# Editing a nanobody against a bacterial YCII-related protein

The target was a bacterial YCII-related domain-containing protein, and the binder was a 123-residue nanobody. The site was largely helical, with hydrophobic side chains set among charged ones. All structures and changes in binding described here were computed, not measured.

Target sequence: MIKYLVLAMRTPAWSDAAIEPHRQWLAAVREAGQLDCTGRFPDGSGGAYVVLAENLDAARELVFTDPIHTSGASDLTIYEWEITG

Starting nanobody: QWQLVESGGGLVQAGGSLRLSCTASGFKGKIFLYGWYRQTAGNEREWVAFILRSGSTLYADSVKGRFTISRDNAKNTVYLQMNSLKPEDTAVYYCAAIEYEGDTLSTSRYIYWGQGTPVTVSS

Co-folded model of the target and the binder:
Amino acid sequence: MIKYLVLAMRTPAWSDAAIEPHRQWLAAVREAGQLDCTGRFPDGSGGAYVVLAENLDAARELVFTDPIHTSGASDLTIYEWEITG
Amino acid sequence: QWQLVESGGGLVQAGGSLRLSCTASGFKGKIFLYGWYRQTAGNEREWVAFILRSGSTLYADSVKGRFTISRDNAKNTVYLQMNSLKPEDTAVYYCAAIEYEGDTLSTSRYIYWGQGTPVTVSS
Repeated sequence: MIKYLVLAMRTPAWSDAAIEPHRQWLAAVREAGQLDCTGRFPDGSGGAYVVLAENLDAARELVFTDPIHTSGASDLTIYEWEITG
Repeated sequence: QWQLVESGGGLVQAGGSLRLSCTASGFKGKIFLYGWYRQTAGNEREWVAFILRSGSTLYADSVKGRFTISRDNAKNTVYLQMNSLKPEDTAVYYCAAIEYEGDTLSTSRYIYWGQGTPVTVSS
């Protein structure tokens, strides 16, 4: 599987109510073997996580179900990410 | 015009089972039926179970081990088998779909929703 870097940047519609559904979603993705790592930007602007998928369409399919996105709390940007280190 | 039609809801006693179905029809483009949400009065819709085109499944913690999602691509239908039902599973259940543009998933965030099928689990 290929790694996909996902940037999750907060929108003006951000609500802390999105945090717990998002955490539960991340745990489910990890259990399915499709989550590599997660991180939060300390300035509160958002975070990033890395998912494993067969291709970009599969990565988008997975990531667009994230409650942080579907609630409108964050905008997601997805990059295919070749690890070099 | 397009439709997402949920069925299989109803009244059941705690410990019982129900099987929900959702069939998509009338879409001009290709759609991806990816799962189920539910909503209780006064709350936002919460995700329940997802099934990806790969066959990978995701379950919310509250339903894990009790609910099973499956899909029949030939019938454009997604199913939710709900076993060991509890009163807290009482909700309106909605199926969800997103659209492709050609062979690529649409960049729109728009989710197509069904009308919902009510499930009531009595104690």

Numbering is sequential along each chain, not by an antibody scheme. In the starting model, CDR1 and CDR2 covered target Glu61, Leu62 and Thr65, while CDR2 and the framework met target Trp25, Ala28, Val29 and Glu31. CDR3 reached target Arg60, Phe64, His69, Thr70 and Asp75. This design was the first current lead.

## Round 1: p.Leu52Arg and p.Thr57Tyr

In CDR2, Leu52 rested against target Glu61 and Leu62, while Thr57 grazed target Ala32. With both edits included, the binder was predicted to underperform the current lead by a wide margin. No reliable pose emerged, though a charged side chain may have suited target Leu62 poorly.

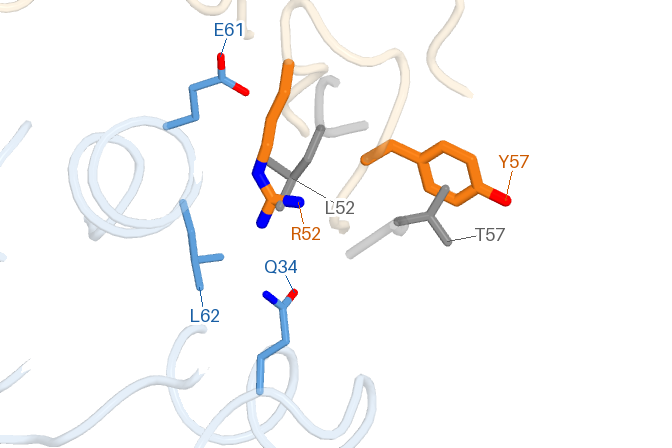
The p.Leu52Arg and p.Thr57Tyr edits, with old side chains gray, new ones orange, and target Gln34, Glu61 and Leu62 blue. The close-ups each come from a single predicted structure, whose polar contacts are dashed; the discussion ignores those that don't recur across predictions.

## Round 2: p.Leu58Trp and p.Ser106Ile

CDR2 Leu58 lay against target Ala28 and Val29, and CDR3 Ser106 had no stable partner. Against the current lead, the pair likely lost heavily on predicted binding. The variant could not be placed confidently. Tryptophan may have been too bulky for that helix face.

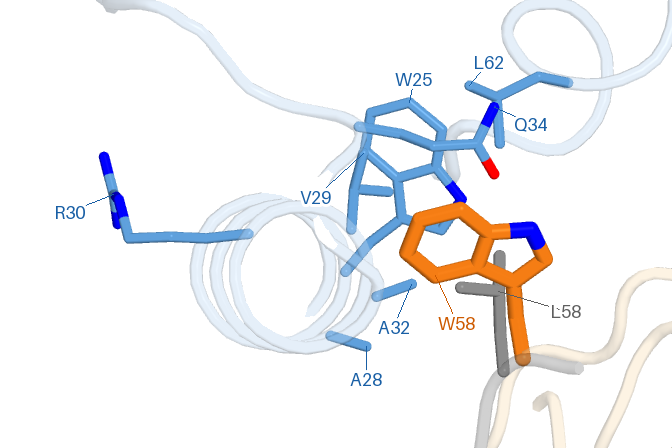
The p.Leu58Trp edit, overlaid on the earlier pose, near target Trp25, Ala28 and Val29.

## Round 3: p.Leu52Lys and p.Asp103Gly

Binder Leu52 contacted target Glu61 and Leu62, whereas CDR3 Asp103 made no lasting contact. The main finding was that these edits greatly weakened the modelled interaction. The pose was uncertain, but the result again suggested a cost to losing the hydrophobic leucine.

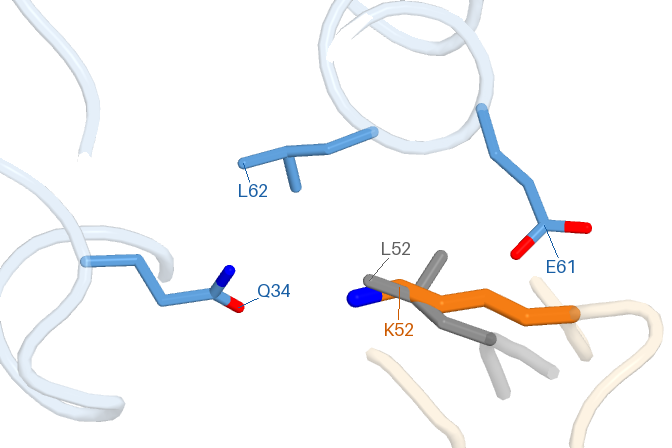
The p.Leu52Lys edit beside target Gln34, Glu61 and Leu62.

## Round 4: p.Tyr34Ser and p.Arg109Tyr

CDR1 Tyr34 touched target Thr65. CDR3 Arg109 lay along target His69 and formed a salt bridge with target Asp75. Introducing the edits gave a decline in predicted binding. No dependable pose resulted, although serine offers less packing surface and tyrosine cannot replace arginine's charge.

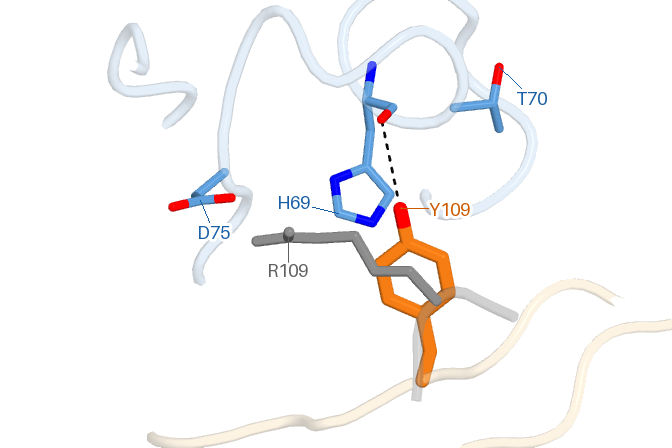
The p.Arg109Tyr edit with target His69, Thr70 and Asp75.

## Round 5: p.Ile98Leu and p.Asp103Glu

Neither Ile98 nor Asp103, both in CDR3, touched the target consistently. The variant's predicted affinity increased, and it became the current lead.

Binder Leu98 still lacked a stable contact, and Glu103 only brushed target Asp57. Elsewhere, hydrogen bonds appeared from binder Ser56 to target Gln34 and from binder Tyr100 to target Glu61. The edited residues' own contacts did not explain the gain, which may have been indirect.

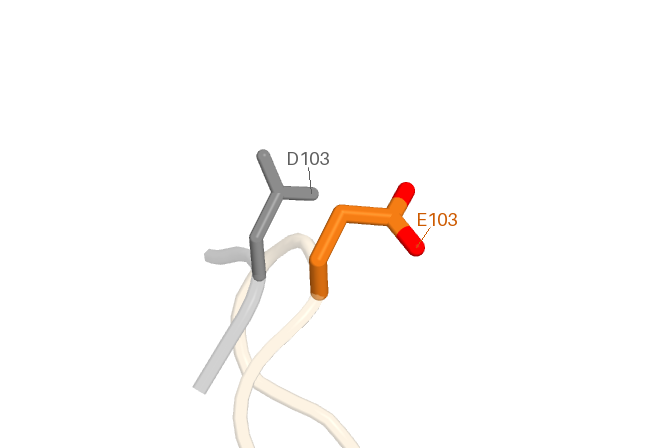
The p.Asp103Glu edit, with no target residue near enough to draw.

## Round 6: p.Phe50Ser and p.Glu103Asn

CDR2 Phe50 bridged target Trp25 and Thr65, while binder Glu103 skimmed target Asp57. With these edits included, the binder was expected to fall far short of the current lead.

Binder Ser50 scarcely reached target Thr65, Asn103 had no regular partner, and the pose moved. Removing the aromatic ring probably left a gap between the two proteins.

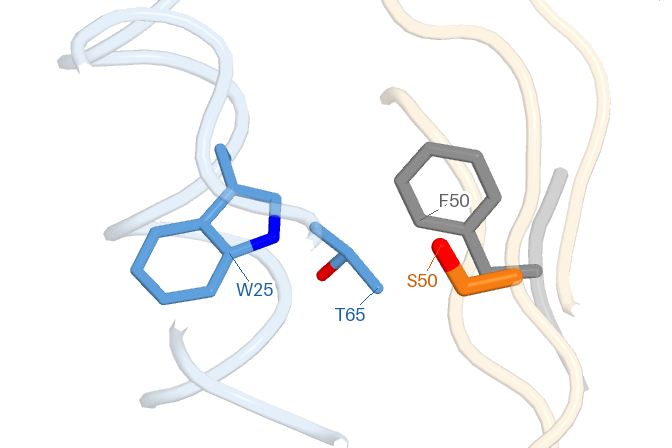
The p.Phe50Ser edit with target Trp25 and Thr65.

## Round 7: p.Thr107Leu and p.Tyr110Lys

CDR3 Thr107 and Tyr110 both lacked persistent target contacts. Against the current lead, the pair likely won by a large margin on predicted binding, and both edits were carried forward.

Binder Leu107 settled against target Phe64, while Lys110 made no stable contact. Binder Thr104 now met target Arg60, and binder Arg109 gained packing with target Gly72 and a hydrogen bond to the target His69 backbone. Some contacts with target Glu61 and Pro67 disappeared. Covering an aromatic ring with leucine plausibly helped, but neither edit was tested alone.

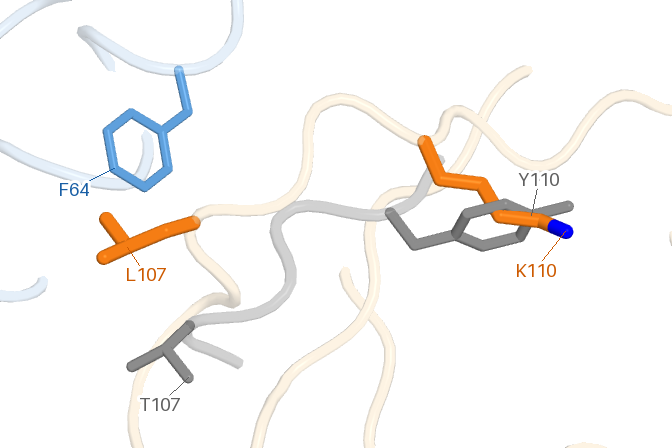
The p.Thr107Leu and p.Tyr110Lys edits with target Phe64.

## Round 8: p.Phe32Tyr and p.Ser108His

CDR1 Phe32 leaned on target Glu61, and CDR3 Ser108 lightly touched target His69. The point to note was that the edits sharply weakened the predicted interaction.

Binder His108 made a backbone hydrogen bond with target His69, but binder Tyr32 disengaged. The pose shifted, costing packing by binder Tyr34 and Phe50, which probably outweighed the new bond.

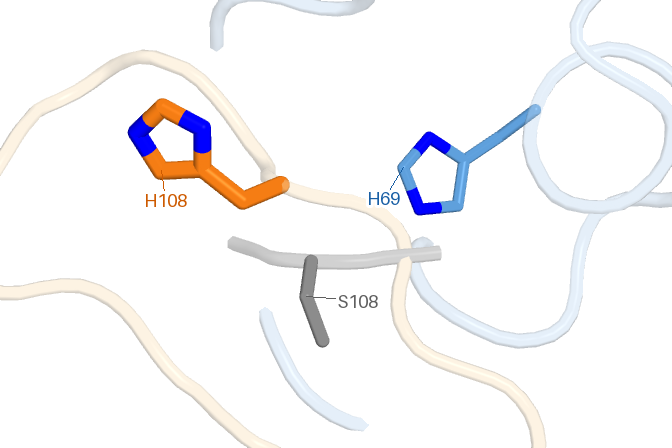
The p.Ser108His edit beside target His69.

## Round 9: p.Phe32Arg and p.Ile111Thr

Binder Phe32 contacted target Glu61, and CDR3 Ile111 covered target Thr70. Introducing the pair brought a steep decline in computed binding.

Binder Arg32 found no stable partner despite the nearby glutamate, and Thr111 only grazed target Thr70. Losing nonpolar packing at either position could have been responsible.

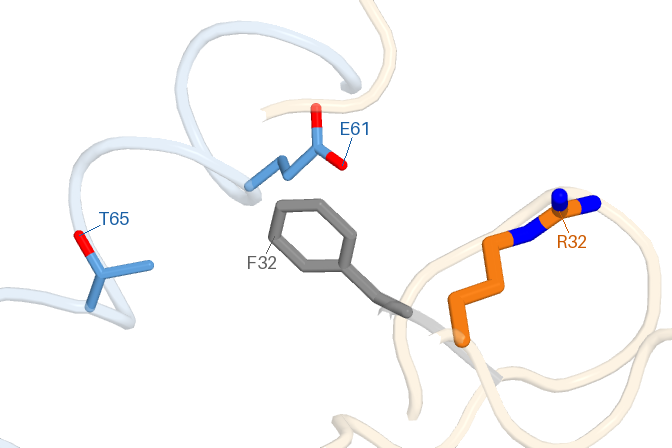
The p.Phe32Arg edit with target Glu61 and Thr65.

## Round 10: p.Leu105Asp and p.Leu107Tyr

Both CDR3 leucines rested on target Phe64, with Leu105 also meeting target Glu61. The variant's predicted affinity decreased greatly relative to the current lead.

Binder Asp105 formed a salt bridge with target Arg60, while binder Tyr107 merely brushed target His69. The new charge pair apparently could not replace the hydrophobic cover over target Phe64.

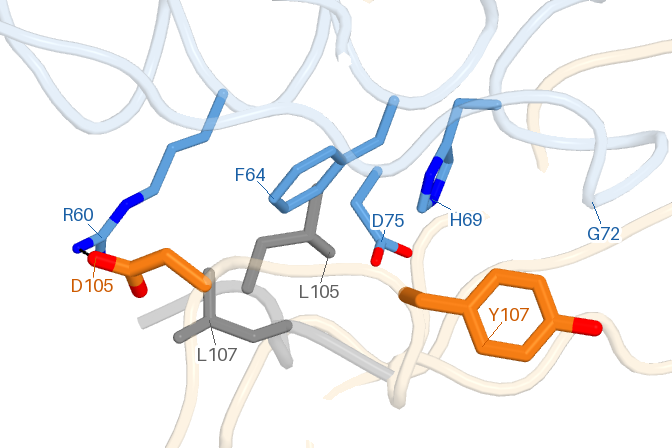
The p.Leu105Asp and p.Leu107Tyr edits near target Arg60, Phe64 and His69, with the old binder overlaid on the new pose.

## Round 11: p.Leu58Met and p.Arg109Tyr

Binder Leu58 nestled against target Trp25, Ala28 and Val29. Binder Arg109 paired with target Asp75 and hydrogen-bonded to the target backbone at His69 and Ser74. With both edits present, the binder was predicted to trail the current lead badly. Its placement was unresolved, but losing arginine's polar network or leucine's branched shape could have explained the drop.

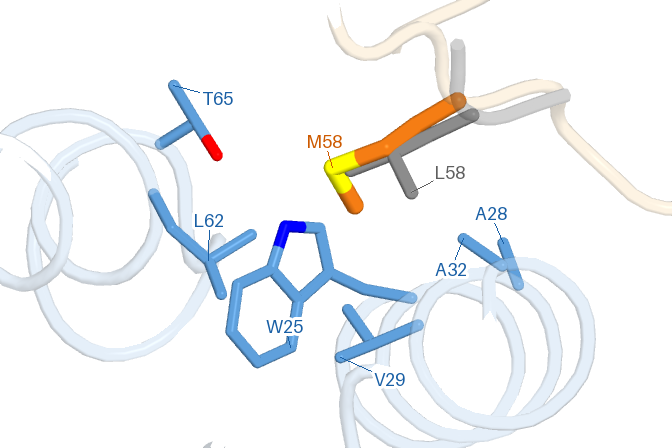
The p.Leu58Met edit, overlaid on the earlier pose, near target Trp25, Ala28 and Val29.

## Round 12: p.Phe32Tyr and p.Leu105Tyr

Binder Phe32 and Leu105 both touched target Glu61, and the leucine also met target Phe64. Against the current lead, the two tyrosines likely lost heavily on modelled binding.

In an altered pose, binder Tyr32 had no lasting contact. Binder Tyr105 made backbone hydrogen bonds with target Thr77 and Ile78 and lay against target Tyr79. Lost packing by binder Tyr34 and Phe50 may have cost more than these contacts added.

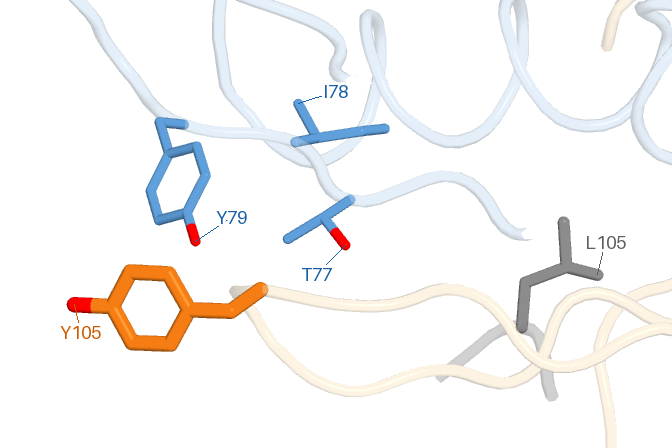
The p.Leu105Tyr edit near target Thr77, Ile78 and Tyr79, with the old binder overlaid on the new pose.

## Round 13: p.Phe50Arg and p.Arg53Ser

In CDR2, Phe50 spanned target Trp25 and Thr65, and Arg53 formed a salt bridge with target Glu61. The key result was a much weaker predicted interaction than the current lead's. No trustworthy pose was obtained, and removing either the ring or the salt bridge could have mattered.

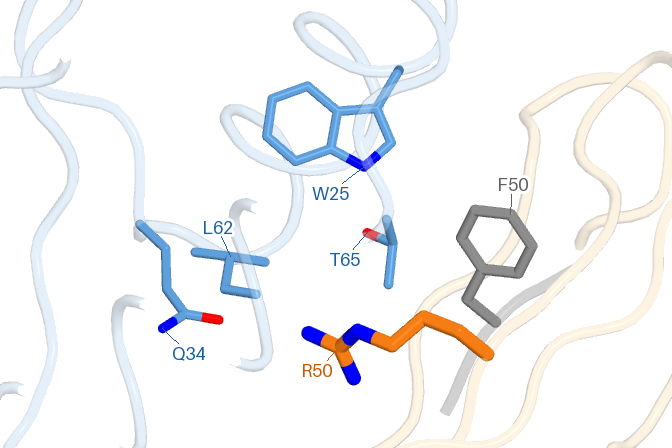
The p.Phe50Arg edit with target Trp25, Gln34, Leu62 and Thr65.

## Round 14: p.Leu52Ser and p.Leu107Ile

Binder Leu52 sat against target Leu62, and binder Leu107 against target Phe64. Introducing these edits produced a large decline in expected binding.

Binder Ile107 contacted target Val63, Phe64, Leu76 and Ile78, but binder Ser52 only skimmed target Glu61. Binder Trp47 lost contacts, and binder Asp61 approached the like-charged target Glu31. Richer local packing apparently did not offset the disruption elsewhere.

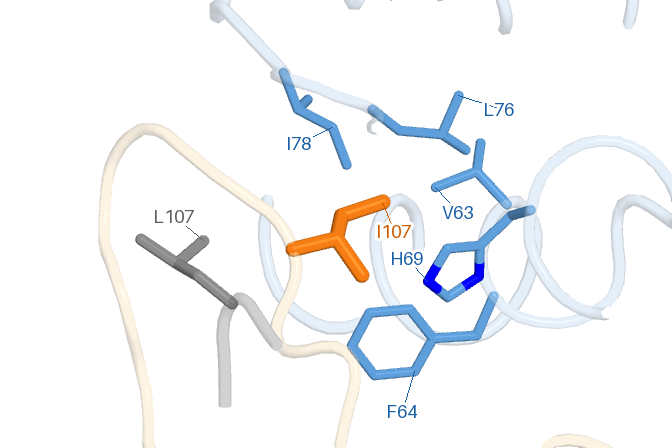
The p.Leu107Ile edit near target Val63, Phe64, Leu76 and Ile78, with the old binder overlaid on the new pose.

## Round 15: p.Thr104Pro and p.Arg109His

In CDR3, Thr104 touched target Arg60, while Arg109 engaged target His69, Gly72, Ser74 and Asp75. The variant's computed affinity fell far below the current lead's.

Binder Pro104 made a backbone hydrogen bond with target Arg60. Binder His109 rested on target His69 and Thr70 without the salt bridge, and the pose changed. Like tyrosine, histidine probably could not reproduce arginine's charge and hydrogen bonding.

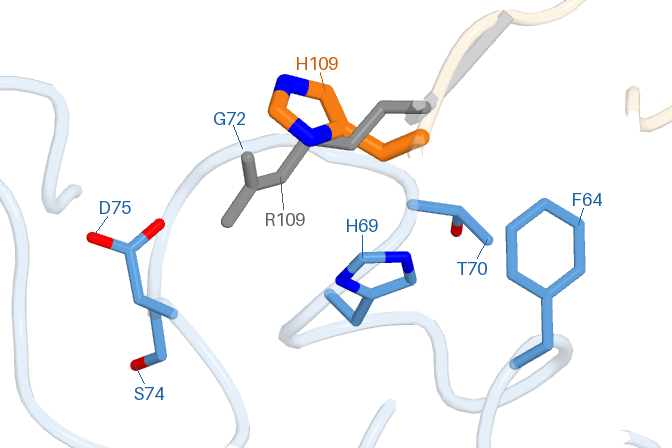
The p.Arg109His edit near target His69, Thr70, Ser74 and Asp75.

## Round 16: p.Arg53Gly and p.Tyr59Arg

In CDR2, Arg53 paired with target Glu61, and Tyr59 hardly reached target Ala28. With these edits included, the binder was predicted to underperform the current lead severely.

Binder Gly53 offered only a backbone hydrogen bond to target Glu61, and binder Arg59 stayed marginal. The pose moved, and binder Phe32, Tyr34 and Phe50 lost packing, suggesting that the salt bridge had helped position them.

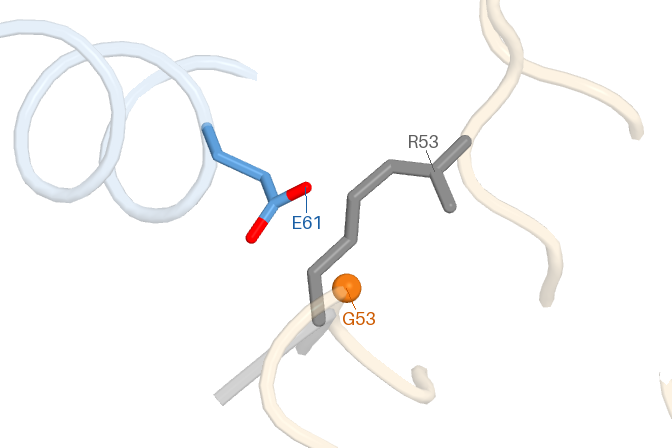
The p.Arg53Gly edit beside target Glu61.

## The final design and the target's preferences

The best design came from round 7 and carried p.Ile98Leu, p.Asp103Glu, p.Thr107Leu and p.Tyr110Lys. It was predicted to bind far better than the start, with a confidently modelled interface.

Final nanobody: QWQLVESGGGLVQAGGSLRLSCTASGFKGKIFLYGWYRQTAGNEREWVAFILRSGSTLYADSVKGRFTISRDNAKNTVYLQMNSLKPEDTAVYYCAALEYEGETLSLSRKIYWGQGTPVTVSS

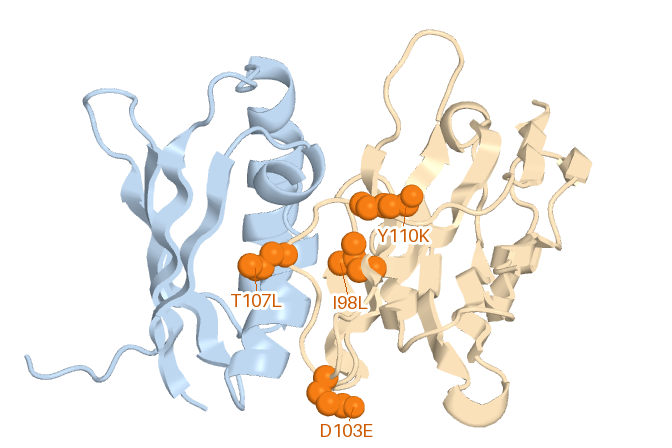
The final complex, with the target pale blue, the binder pale orange and side chains differing from the start as orange spheres.

Because edits came in pairs, preferences at single positions remained inferences. The predictions favored leucines at binder positions 98, 105 and 107, all of which contacted target Phe64 in the final model. They also favored keeping binder Phe50, Leu52 and Leu58 over target Trp25, Ala28, Val29, Leu62 and Thr65, supported by packing from binder Phe32, Tyr34, Trp47 and Ile111. Around this core, they favored two arginines: binder Arg53 for target Glu61, and binder Arg109 for target Asp75 and the nearby backbone.

The predictions disfavored small polar or charged replacements for the hydrophobic contacts, large aromatics in place of the leucines, and loss of either arginine. Added contacts were no advantage when they came at the expense of this core.